The starting design is a nanobody modelled against the exosome complex component Rrp4 from Candidatus Heimdallarchaeota archaeon LC_3. All structures and binding outcomes here are computed, and no affinity has been measured.

Target sequence: MSINFQKNQLVLPGDKLASGNYRPGQGVYREKTNEGTTFYSAFIGLASIRGNVISITPLQGSYVPLEGDVVIGVITSVGSRSWMVDINSPYPAILALNNVVDRNEGSGASDLNRFLQFGDLVLAKIISYDRTRDPSLTLHQRGLKKLVSGRIIEVSPVKIPRIIGKQGSMISLIKDMTKSQIYVGQNGRVLINAPDFETEKFIIEILEKIQQEAHISGLTDRIKELISEKLEKKITT

Starting nanobody: QVQLQESGGGLVQAGGSLRLSCAASGNFSYFPNMGWYRQAPGKEREFVAAIVPDGSTQYADSVKGRFTISRDNAKNTVYLQMNSLKPEDTAVYYCASRNSDYWGQGTQVTVSS

Structure prediction before any mutation:
């Protein structure tokens, strides 16, 4: 049994990850031979192990869609009854008109540009994804909508859970203390609407720190302290 | 500070070509919807072209077939290749990210007859 990577090491498609009695997780495939079982990466991404399960977290915008995920998408095509949406995945997503407007409002609509145009951003939920079709999206849930303003950045999707925090604790802390609107897509897209440029820059620095320290306990307290210190300096100067 | 900086403008004869560049500076890591706009003297600013992350593009009717927008994500740069230029294309050209409301300072394009 051997592990051929350090935790969170960048790996490429076809890289050998391990040999022996392991289980393949996301992004990992295995090859059995007379000499034993060997595990390889299917993606460019970060290799990790939990127990005996080896997984690859895709890097550089290769989000793997999951039903129930909330994502930030970009409208790439306006059709007659639906939009094509880039969700930072190799596969486009579909947003049907009926999942954007109420049944009464959408009946007979002939120009979907009234609602969403090329390049528009949406905060949307993946409502169905099976192996036979592109993911389906909806805006029909509280908080889902067209995103009209703010600075968008991309972070690693693997770090999104730490940015959100348990029951939203981390992101709520940041939003409340900085008096900002922040929309977080589980596909790694984050939209920041801060009251001024200095605050926007500080939020980006916070998000970078969370990504760098995601594996270290006590992160929420350290972030809270960092924000408190920054706000205190702003007042005294 | 984060800035969008245009370059590549200038004086060109009708029928000529220019290539505009728009580079983002600062700590931005991502521009999902980039576009070019232009404003001629005494006129409203108008849309020229846009590009999204999967490479899909949109063009104003007045420039279709003559202008090509492209992006280099590694350099965080967007380009506008302008061919078969006409005097009507004379304007200040602006690069923008639609959702972040950041605009460049603009670059002058002048097409002489």
């Amino acid at each position: 049994m051997s592990i051929n990577f350090q935790k969170n090491q960048l790996v490429l498609p076809g890289d050998k990850l391990a040999s022996g009695n392991y289980r393949p997780g996301q992004g990992v495939y295995r090859e059995k031979t007379n000499e034993g079982t060997t595990f390889y990466s299917a993606f460019i991404g970060l290799a990790s192990i939990r127990g005996n399960v080896i997984s690859i977290t895709p890097l550089q915008g290769s989000y793997v869609p999951l039903e129930g995920d909330v994502v930030i998408g970009v409208i790439t095509s306006v059709g007659s009854r639906s939009w094509m949406v880039d969700i930072n995945s190799p596969y486009p997503a579909i947003l049907a008109l009926n999942n954007v407007v109420d049944r009464n409002e959408g009946s007979g609509a002939s120009d979907l540009n009234r609602f969403l145009q090329f390049g528009d951003l949406v905060l949307a939920k993946i409502i169905s994804y099976d192996r036979t079709r592109d993911p389906s999206l909806t805006l029909h849930q509280r908080g889902l909508k067209k995103l009209v303003s703010g600075r968008i950045i991309e972070v690693s999707p693997v770090k999104i859970p730490r940015i959100i925090g348990k029951q939203g604790s981390m992101i709520s802390l940041i939003k409340d203390m900085t008096k900002s609107q922040i929309y977080v897509g589980q596909n790694g897209r984050v939209l920041i609407n801060a009251p001024d440029f200095e605050t926007e820059k500080f939020i980006i620095e916070i998000l970078e720190k969370i990504q760098q320290e995601a594996h270290i306990s006590g992160l929420t307290d350290r972030i809270k302290e960092l924000i408190s210190e920054k706000l205190e300096k702003k007042i005294t100067t | 500070q984060v800035q969008l900086q245009e370059s590549g403008g200038g004086l060109v004869q009708a029928g000529g070509s220019l290539r505009l560049s728009c580079a983002a500076s600062g700590n931005f890591s991502y521009f999902p919807n980039m576009g070019w706009y232009r404003q001629a003297p005494g006129k409203e600013r108008e849309f020229v072209a846009a590009i999204v992350p999967d490479g899909s593009t949109q063009y104003a009717d007045s420039v279709k077939g003559r202008f090509t927008i492209s992006r280099d994500n590694a350099k965080n740069t967007v380009y506008l290749q302008m061919n078969s230029l006409k005097p009507e294309d004379t304007a200040v050209y602006y690069c923008a990210s639609r959702n972040s409301d950041y605009w460049g300072q603009g670059t002058q394009v002048t097409v002489s007859s």

Residues are numbered sequentially along each chain, not by an antibody scheme. The nanobody's CDR1 lies along the target strand from Ile152 to Glu154 and also reaches the target's Gly119 and Arg189. CDR2 covers target Val74, Thr76 and Phe118. CDR3 meets target Leu121, Gly150, Arg151 and Glu200, while the nanobody's N-terminus rests against Phe197 on a target helix. Each mutant is built from the current lead, initially this design, and compared with it.

The first mutant changes Gln58 to Arg in CDR2 and Asn99 to Leu in CDR3. Gln58 lies against target Phe118, while Asn99 touches target Leu121 and forms a backbone hydrogen bond with Gly150. Predicted affinity is about the same, so the starting design stays. Arg58 still meets Phe118, and Leu99 gives up the backbone bond but adds contact with target Val148, perhaps an even trade.

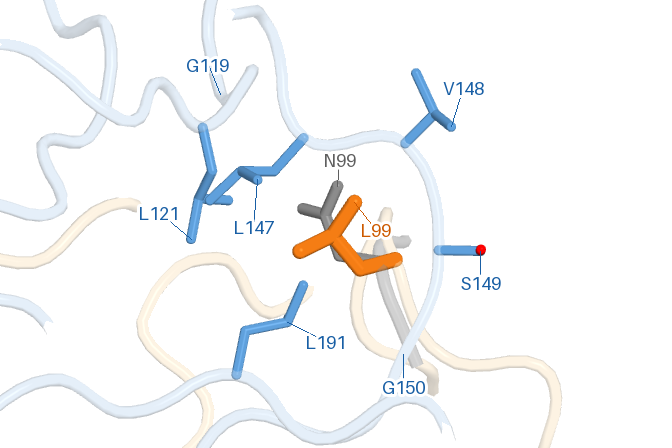
Asn99 to Leu near target Leu121, Val148 and Gly150, with the old side chain gray, the new one orange and target residues blue. These views use one predicted model apiece and draw its polar contacts as dashes; the description keeps to bonds found in a majority of the models.

Next come Phe28 to His in CDR1 and Val52 to Ile in CDR2. Phe28 only grazes target Arg151, whereas Val52 sits among target Val74, Thr76 and Phe118. This mutant is a far poorer predicted binder and is dropped. It cannot be placed reliably on the target, so there are no contacts to show whether the more polar ring or the extra bulk is responsible.

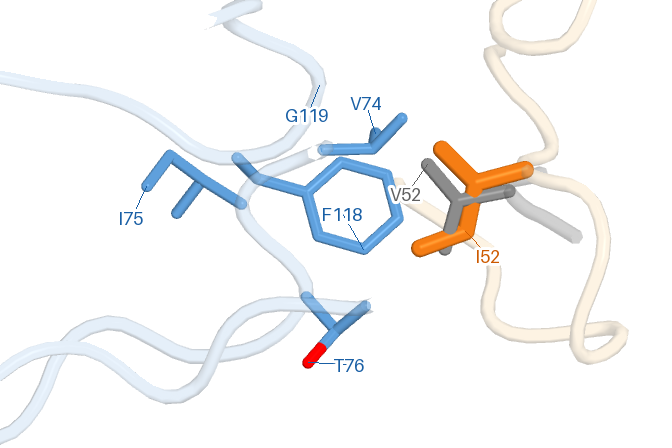
Val52 to Ile beside target Val74, Thr76 and Phe118.

Asn27 to Tyr in CDR1 is paired with Arg98 to Lys in CDR3. Asn27 brushes target Arg151 and Ile204, and Arg98 makes only glancing contact with target Phe118. The pair is predicted to bind far more tightly and becomes the current lead. Lys98 forms a salt bridge with target Asp120 and a hydrogen bond to the Phe118 backbone, while Tyr27 just skims Arg151. The new charge pair is a plausible reason, though the two mutations cannot be separated.

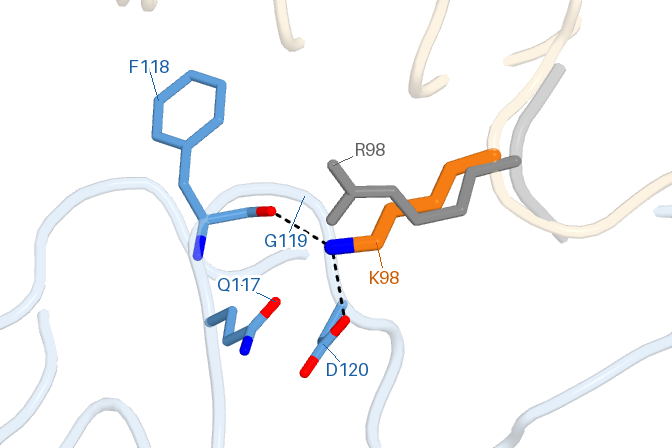
Arg98 to Lys beside the target loop around Phe118 and Asp120.

Another mutant takes Pro32 to Asn in CDR1 and Tyr102 to Phe in CDR3. The proline rests on target Ile152, and the tyrosine hydrogen-bonds to target Glu200. Predicted affinity is far lower, and neither mutation is kept. No dependable pose emerges, so any explanation rests on chemistry: Asn puts a polar group by a hydrophobic residue, and Phe lacks tyrosine's hydrogen-bonding hydroxyl.

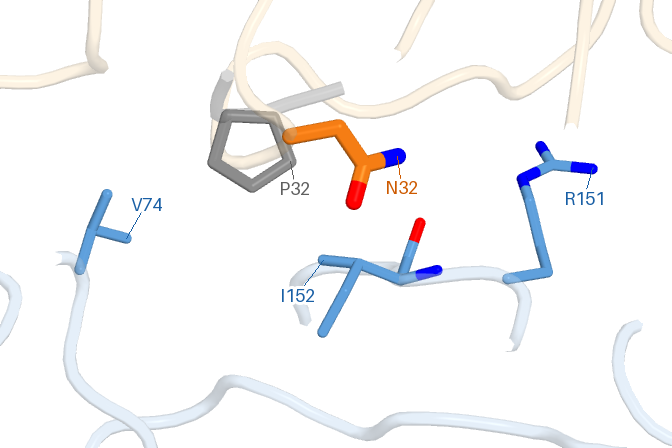
Pro32 to Asn, overlaid on the earlier design's pose, near target Val74, Arg151 and Ile152.

Within CDR1, Tyr30 to Phe accompanies Asn33 to Val. Tyr30 leans on target Glu154, and Asn33 touches target Gly119 and hydrogen-bonds to its backbone. The result is a better predicted binder, which takes over as the current lead. Phe30 and Val33 keep the same neighbors, although the bond to Gly119 disappears. The contacts do not explain the gain; possibly these less polar side chains cost less to bury.

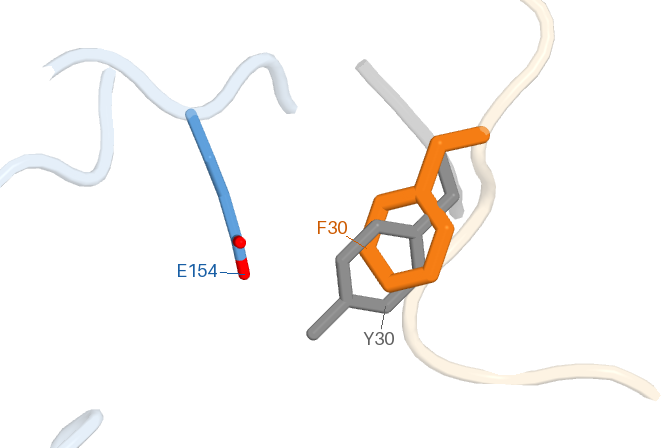
Tyr30 to Phe beside target Glu154.

The next mutant combines Asp54 to Asn, Gln58 to Asn, Asn99 to His and Ser100 to Glu. In CDR2, Asp54 touches target Thr76 close to the like-charged Asp86, and Gln58 meets Phe118. In CDR3, Asn99 contacts target Leu121 and bonds to the backbones of Val148 and Gly150, while Ser100 lies against Arg151. The combination is superior by the score, and all four mutations carry forward.

Asn54 now hydrogen-bonds through its backbone to target Asp86. His99 retains the asparagine's interactions, adds a bond to the target's Gly119 backbone and touches Asp120. Asn58 and Glu100 keep their predecessors' partners. Relief of charge repulsion and a better-filled site at 99 may both contribute.

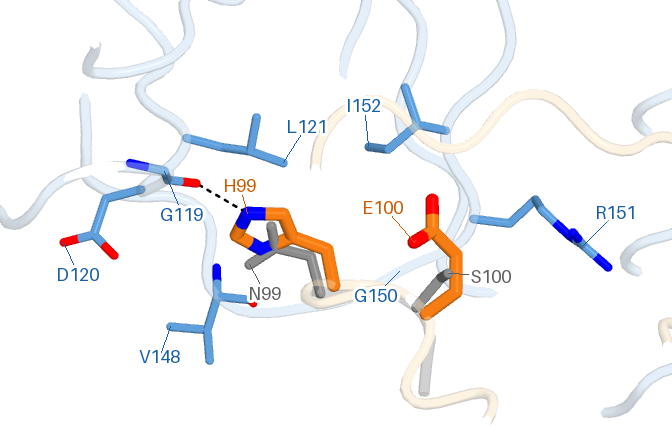
Asn99 to His and Ser100 to Glu among target Gly119, Asp120, Leu121, Val148, Gly150 and Arg151.

Phe28 to Tyr and Asn54 to Tyr follow. By now Phe28 nestles against target Arg151 and Ile153, and Asn54 engages target Asp86. This mutant is predicted to bind far more weakly, leaving the current lead in place. Tyr28 hydrogen-bonds to target Arg151 and Glu200, and Tyr54 to target Asn88 and Glu154. However, position 28 leaves Ile153, and the nanobody's Tyr27, Pro32 and Val52 each lose contact with a target residue. The new bonds apparently fail to repay the disturbed packing.

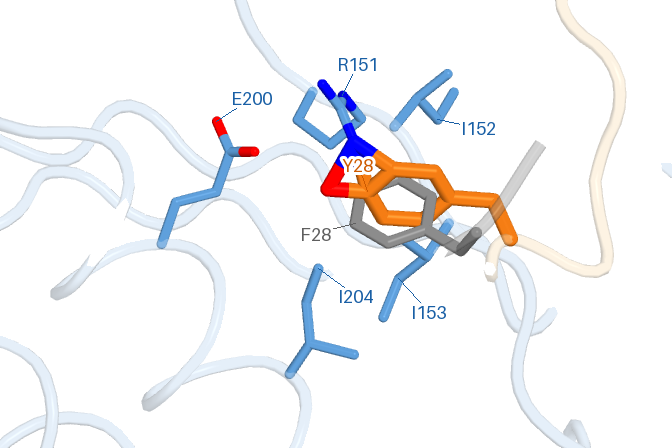
Phe28 to Tyr near target Arg151, Ile153, Glu200 and Ile204.

A further mutant joins Tyr27 to Lys, Phe30 to Tyr, Pro32 to Arg and Lys98 to Arg. In the current lead, Tyr27 bonds to target Arg151 and Glu200 and lies against Phe197 and Ile204. Phe30 touches target Glu154, Pro32 touches Ile152, and Lys98 pairs with Asp120. Predicted affinity is lower, and the set is discarded. Lys27 and Tyr30 find no lasting partner, and Arg32 brings positive charge close to target Arg151. Arg98 reproduces the lysine's interactions, which points to CDR1 as the likelier cause.

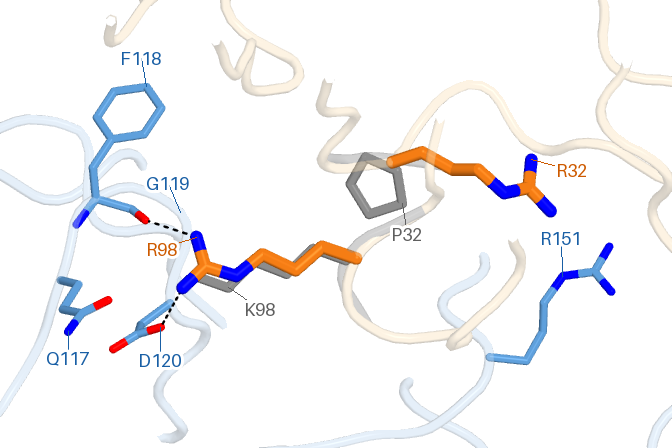
Lys98 to Arg and Pro32 to Arg near target Phe118, Asp120 and Arg151, with the earlier binder overlaid on the new pose.

Tyr27 to Glu and Phe30 to His are then combined with His99 to Lys and Tyr102 to Trp. Tyr27 spans target Arg151 and the nearby helix, Phe30 meets Glu154, His99 links the target's Gly119 and Gly150 loops, and Tyr102 bonds to Arg151. The mutant is far inferior by the score and is set aside. Glu27 has only a backbone bond to Arg151, His30 loses steady contact, and Trp102 touches Arg151 without bonding. Lys99 gains a salt bridge with target Asp120, seemingly too little to replace the histidine's backbone bonds and the other losses.

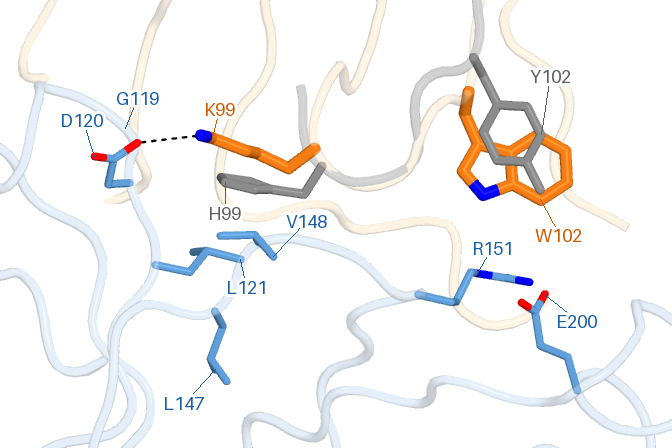
His99 to Lys and Tyr102 to Trp near target Asp120, Leu121, Arg151 and Glu200.

Phe28 to Ser comes with Glu100 to Gly. Both original residues lie against target Arg151, and Phe28 also reaches Ile153. This is a poorer predicted binder, so the current lead stands. Ser28 makes a backbone bond to Arg151 and touches target Ile204, while Gly100 hardly reaches Gly150. Shrinking both side chains probably leaves Arg151 less well covered.

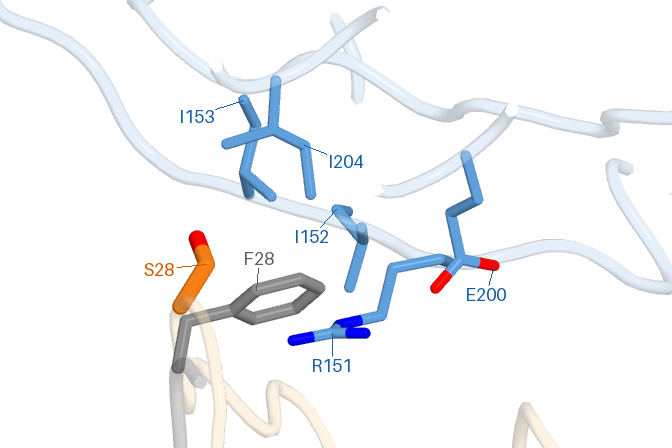
Phe28 to Ser near target Arg151, Ile153 and Ile204.

Two positions then return to their starting residues, Tyr27 to Asn and His99 to Asn. The tyrosine contacts target Arg151, Phe197, Glu200 and Ile204, and the histidine bonds to the target backbone at Gly119, Val148 and Gly150. The mutant is predicted to bind more weakly and is not retained. Asn27 has just a backbone bond to Arg151, and Asn99 keeps only Leu121 and the Gly150 bond. This suggests that at least one of the two rings is useful.

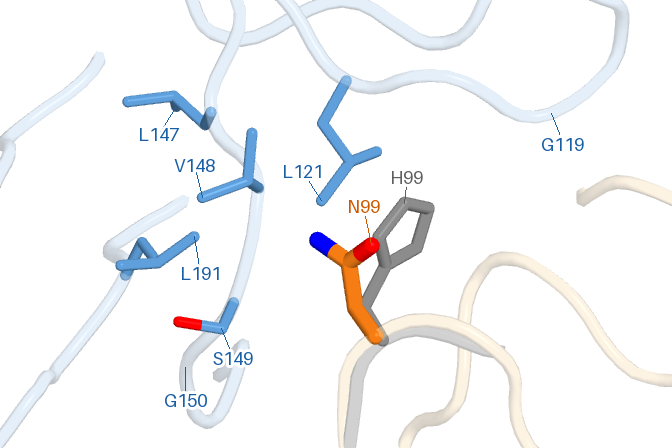
His99 to Asn near target Gly119, Leu121, Val148 and Gly150.

Tyr27 to Asn and His99 to Asn appear again, now with Phe28 to Ser and Asn58 to Gln. Besides the contacts just described, this involves Phe28's hold on target Arg151 and Ile153, and Asn58's on Phe118. Predicted affinity is far lower than the current lead's, which remains unchanged. Ser28 bonds to target Glu208 instead, Asn99 retains only Leu121, and Gln58 still touches Phe118. Since position 58 keeps its partner, losing Phe28 is the likelier reason this falls further than the preceding mutant.

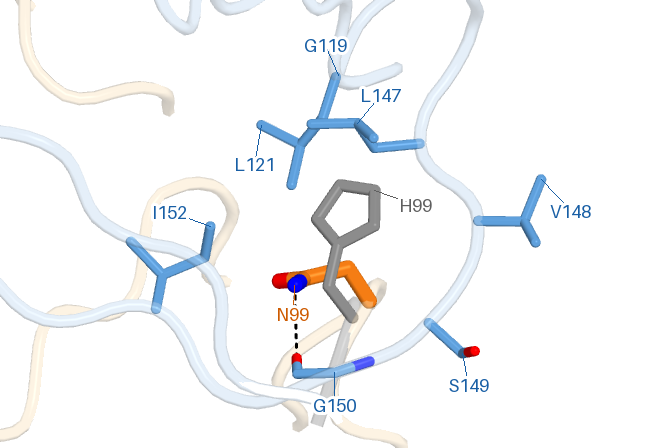
His99 to Asn near target Leu121, Gly150 and Ile152.

Phe31 to Glu in CDR1 is tested with Glu100 to Leu in CDR3. Phe31 has no persistent target contact, while Glu100 adjoins target Arg151. The pair is inferior by the score and goes no further. Glu31 lightly brushes target Arg151 and Ile152, Leu100 touches Gly150 and Arg151, and the nanobody's Asn54 loses its bond to target Asp86. The contacts give no clear cause, though acid may suit position 100 because of the neighboring arginine.

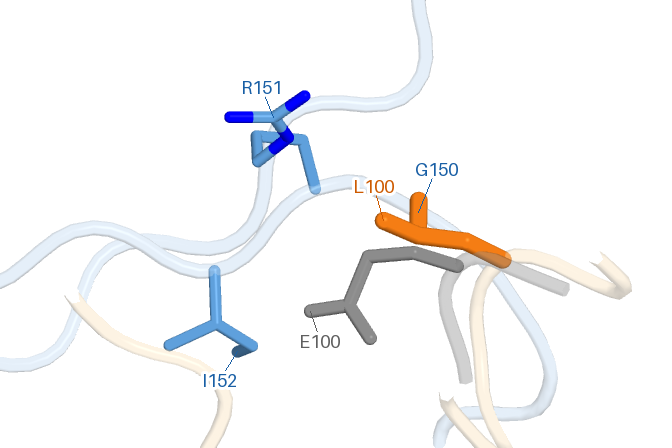
Glu100 to Leu beside target Gly150, Arg151 and Ile152.

Another pairing is Phe28 to Leu with Tyr102 to Gly. Phe28 covers target Arg151 and Ile153, and Tyr102 hydrogen-bonds to the same arginine. The mutant is a far poorer predicted binder and is rejected. Neither new residue stays in contact, and the nanobody's His99 loses target Gly119 and Asp120. Hydrophobicity alone may not suffice at 28, although removing the Tyr102 side chain could also account for the drop.

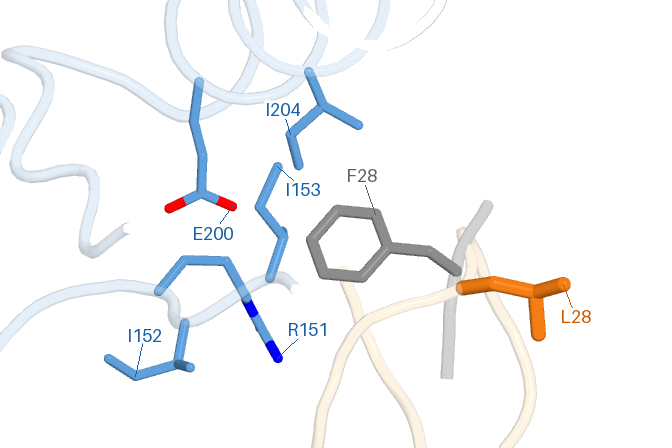
Phe28 to Leu near target Arg151, Ile153 and Ile204.

Two prolines are replaced next, Pro32 to Leu in CDR1 and Pro53 to Ser in CDR2. They touch target Ile152 and Val74, respectively. Predicted affinity is higher, making this the current lead. Leu32 reaches target Val74, Ile152 and Arg189, while Ser53 merely grazes Glu154. Elsewhere, the nanobody's Glu100 gains a bond to the target's Ile152 backbone. Leucine plausibly fills a largely hydrophobic patch that suits Asn or Arg less well, but Ser53 may contribute too.

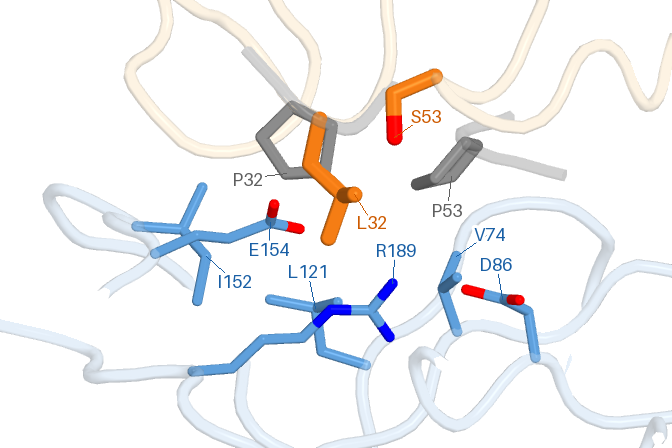
Pro32 to Leu and Pro53 to Ser near target Val74, Ile152, Glu154 and Arg189.

In CDR1, Phe28 to Val is combined with Val33 to Glu. Phe28 rests against target Arg151 and Ile153, and Val33 against Gly119. This mutant is predicted to bind far more weakly and is not adopted. The pose shifts, both new residues make only faint contact, and the nanobody's Tyr102 loses its bond to Arg151. Valine may be too short to replace the ring, and glutamate may be costly to bury against the target's glycine.

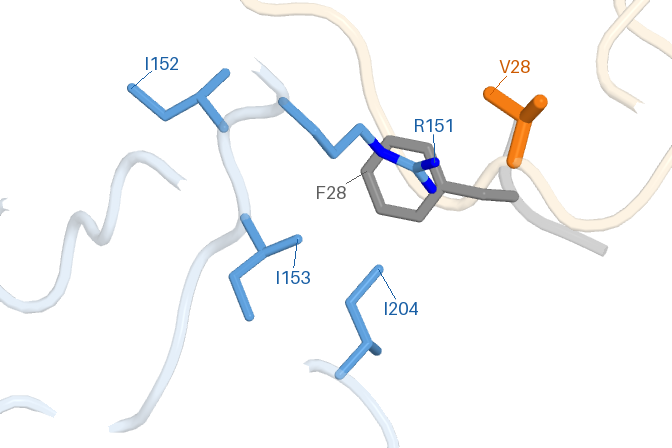
Phe28 to Val near target Arg151, Ile153 and Ile204.

The best design overall is therefore the lead that gained Leu32 and Ser53. It also carries Tyr27, Phe30, Val33, Asn54, Asn58, Lys98, His99 and Glu100. It is a far better predicted binder than the start, with a confidently modelled interface.

Final nanobody: QVQLQESGGGLVQAGGSLRLSCAASGYFSFFLVMGWYRQAPGKEREFVAAIVSNGSTNYADSVKGRFTISRDNAKNTVYLQMNSLKPEDTAVYYCASKHEDYWGQGTQVTVSS

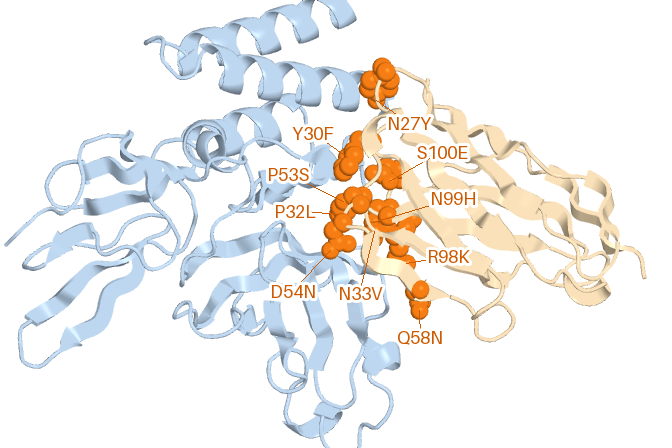
The final complex, with the target pale blue, the nanobody pale orange and side chains that differ from the start as orange spheres.

Because mutations always came in groups, the preferences at single positions are inferences. Around target Arg151, the predictions favor the nanobody's Phe28, which also covers Ile153, a hydrogen-bonding Tyr102 and an acidic Glu100. They favor aromatics at 27, by the target helix, and at 30, by Glu154, with Phe preferred at the latter. Position 32 suits a leucine reaching target Val74 and Ile152, and 33 a small nonpolar residue against Gly119.

In CDR3, the predictions favor a positive residue at 98 for target Asp120, and histidine at 99 to bond with the backbone of both target loops. In CDR2, Val52, Ser56 and Asn58 cover target Phe118, and a small neutral residue at 54 suits Asp86. They argue against replacing Phe28 or Tyr102, putting charge at 27, 32 or 33, placing like charges near target Asp86 or Arg151, and trading close packing for extra hydrogen bonds.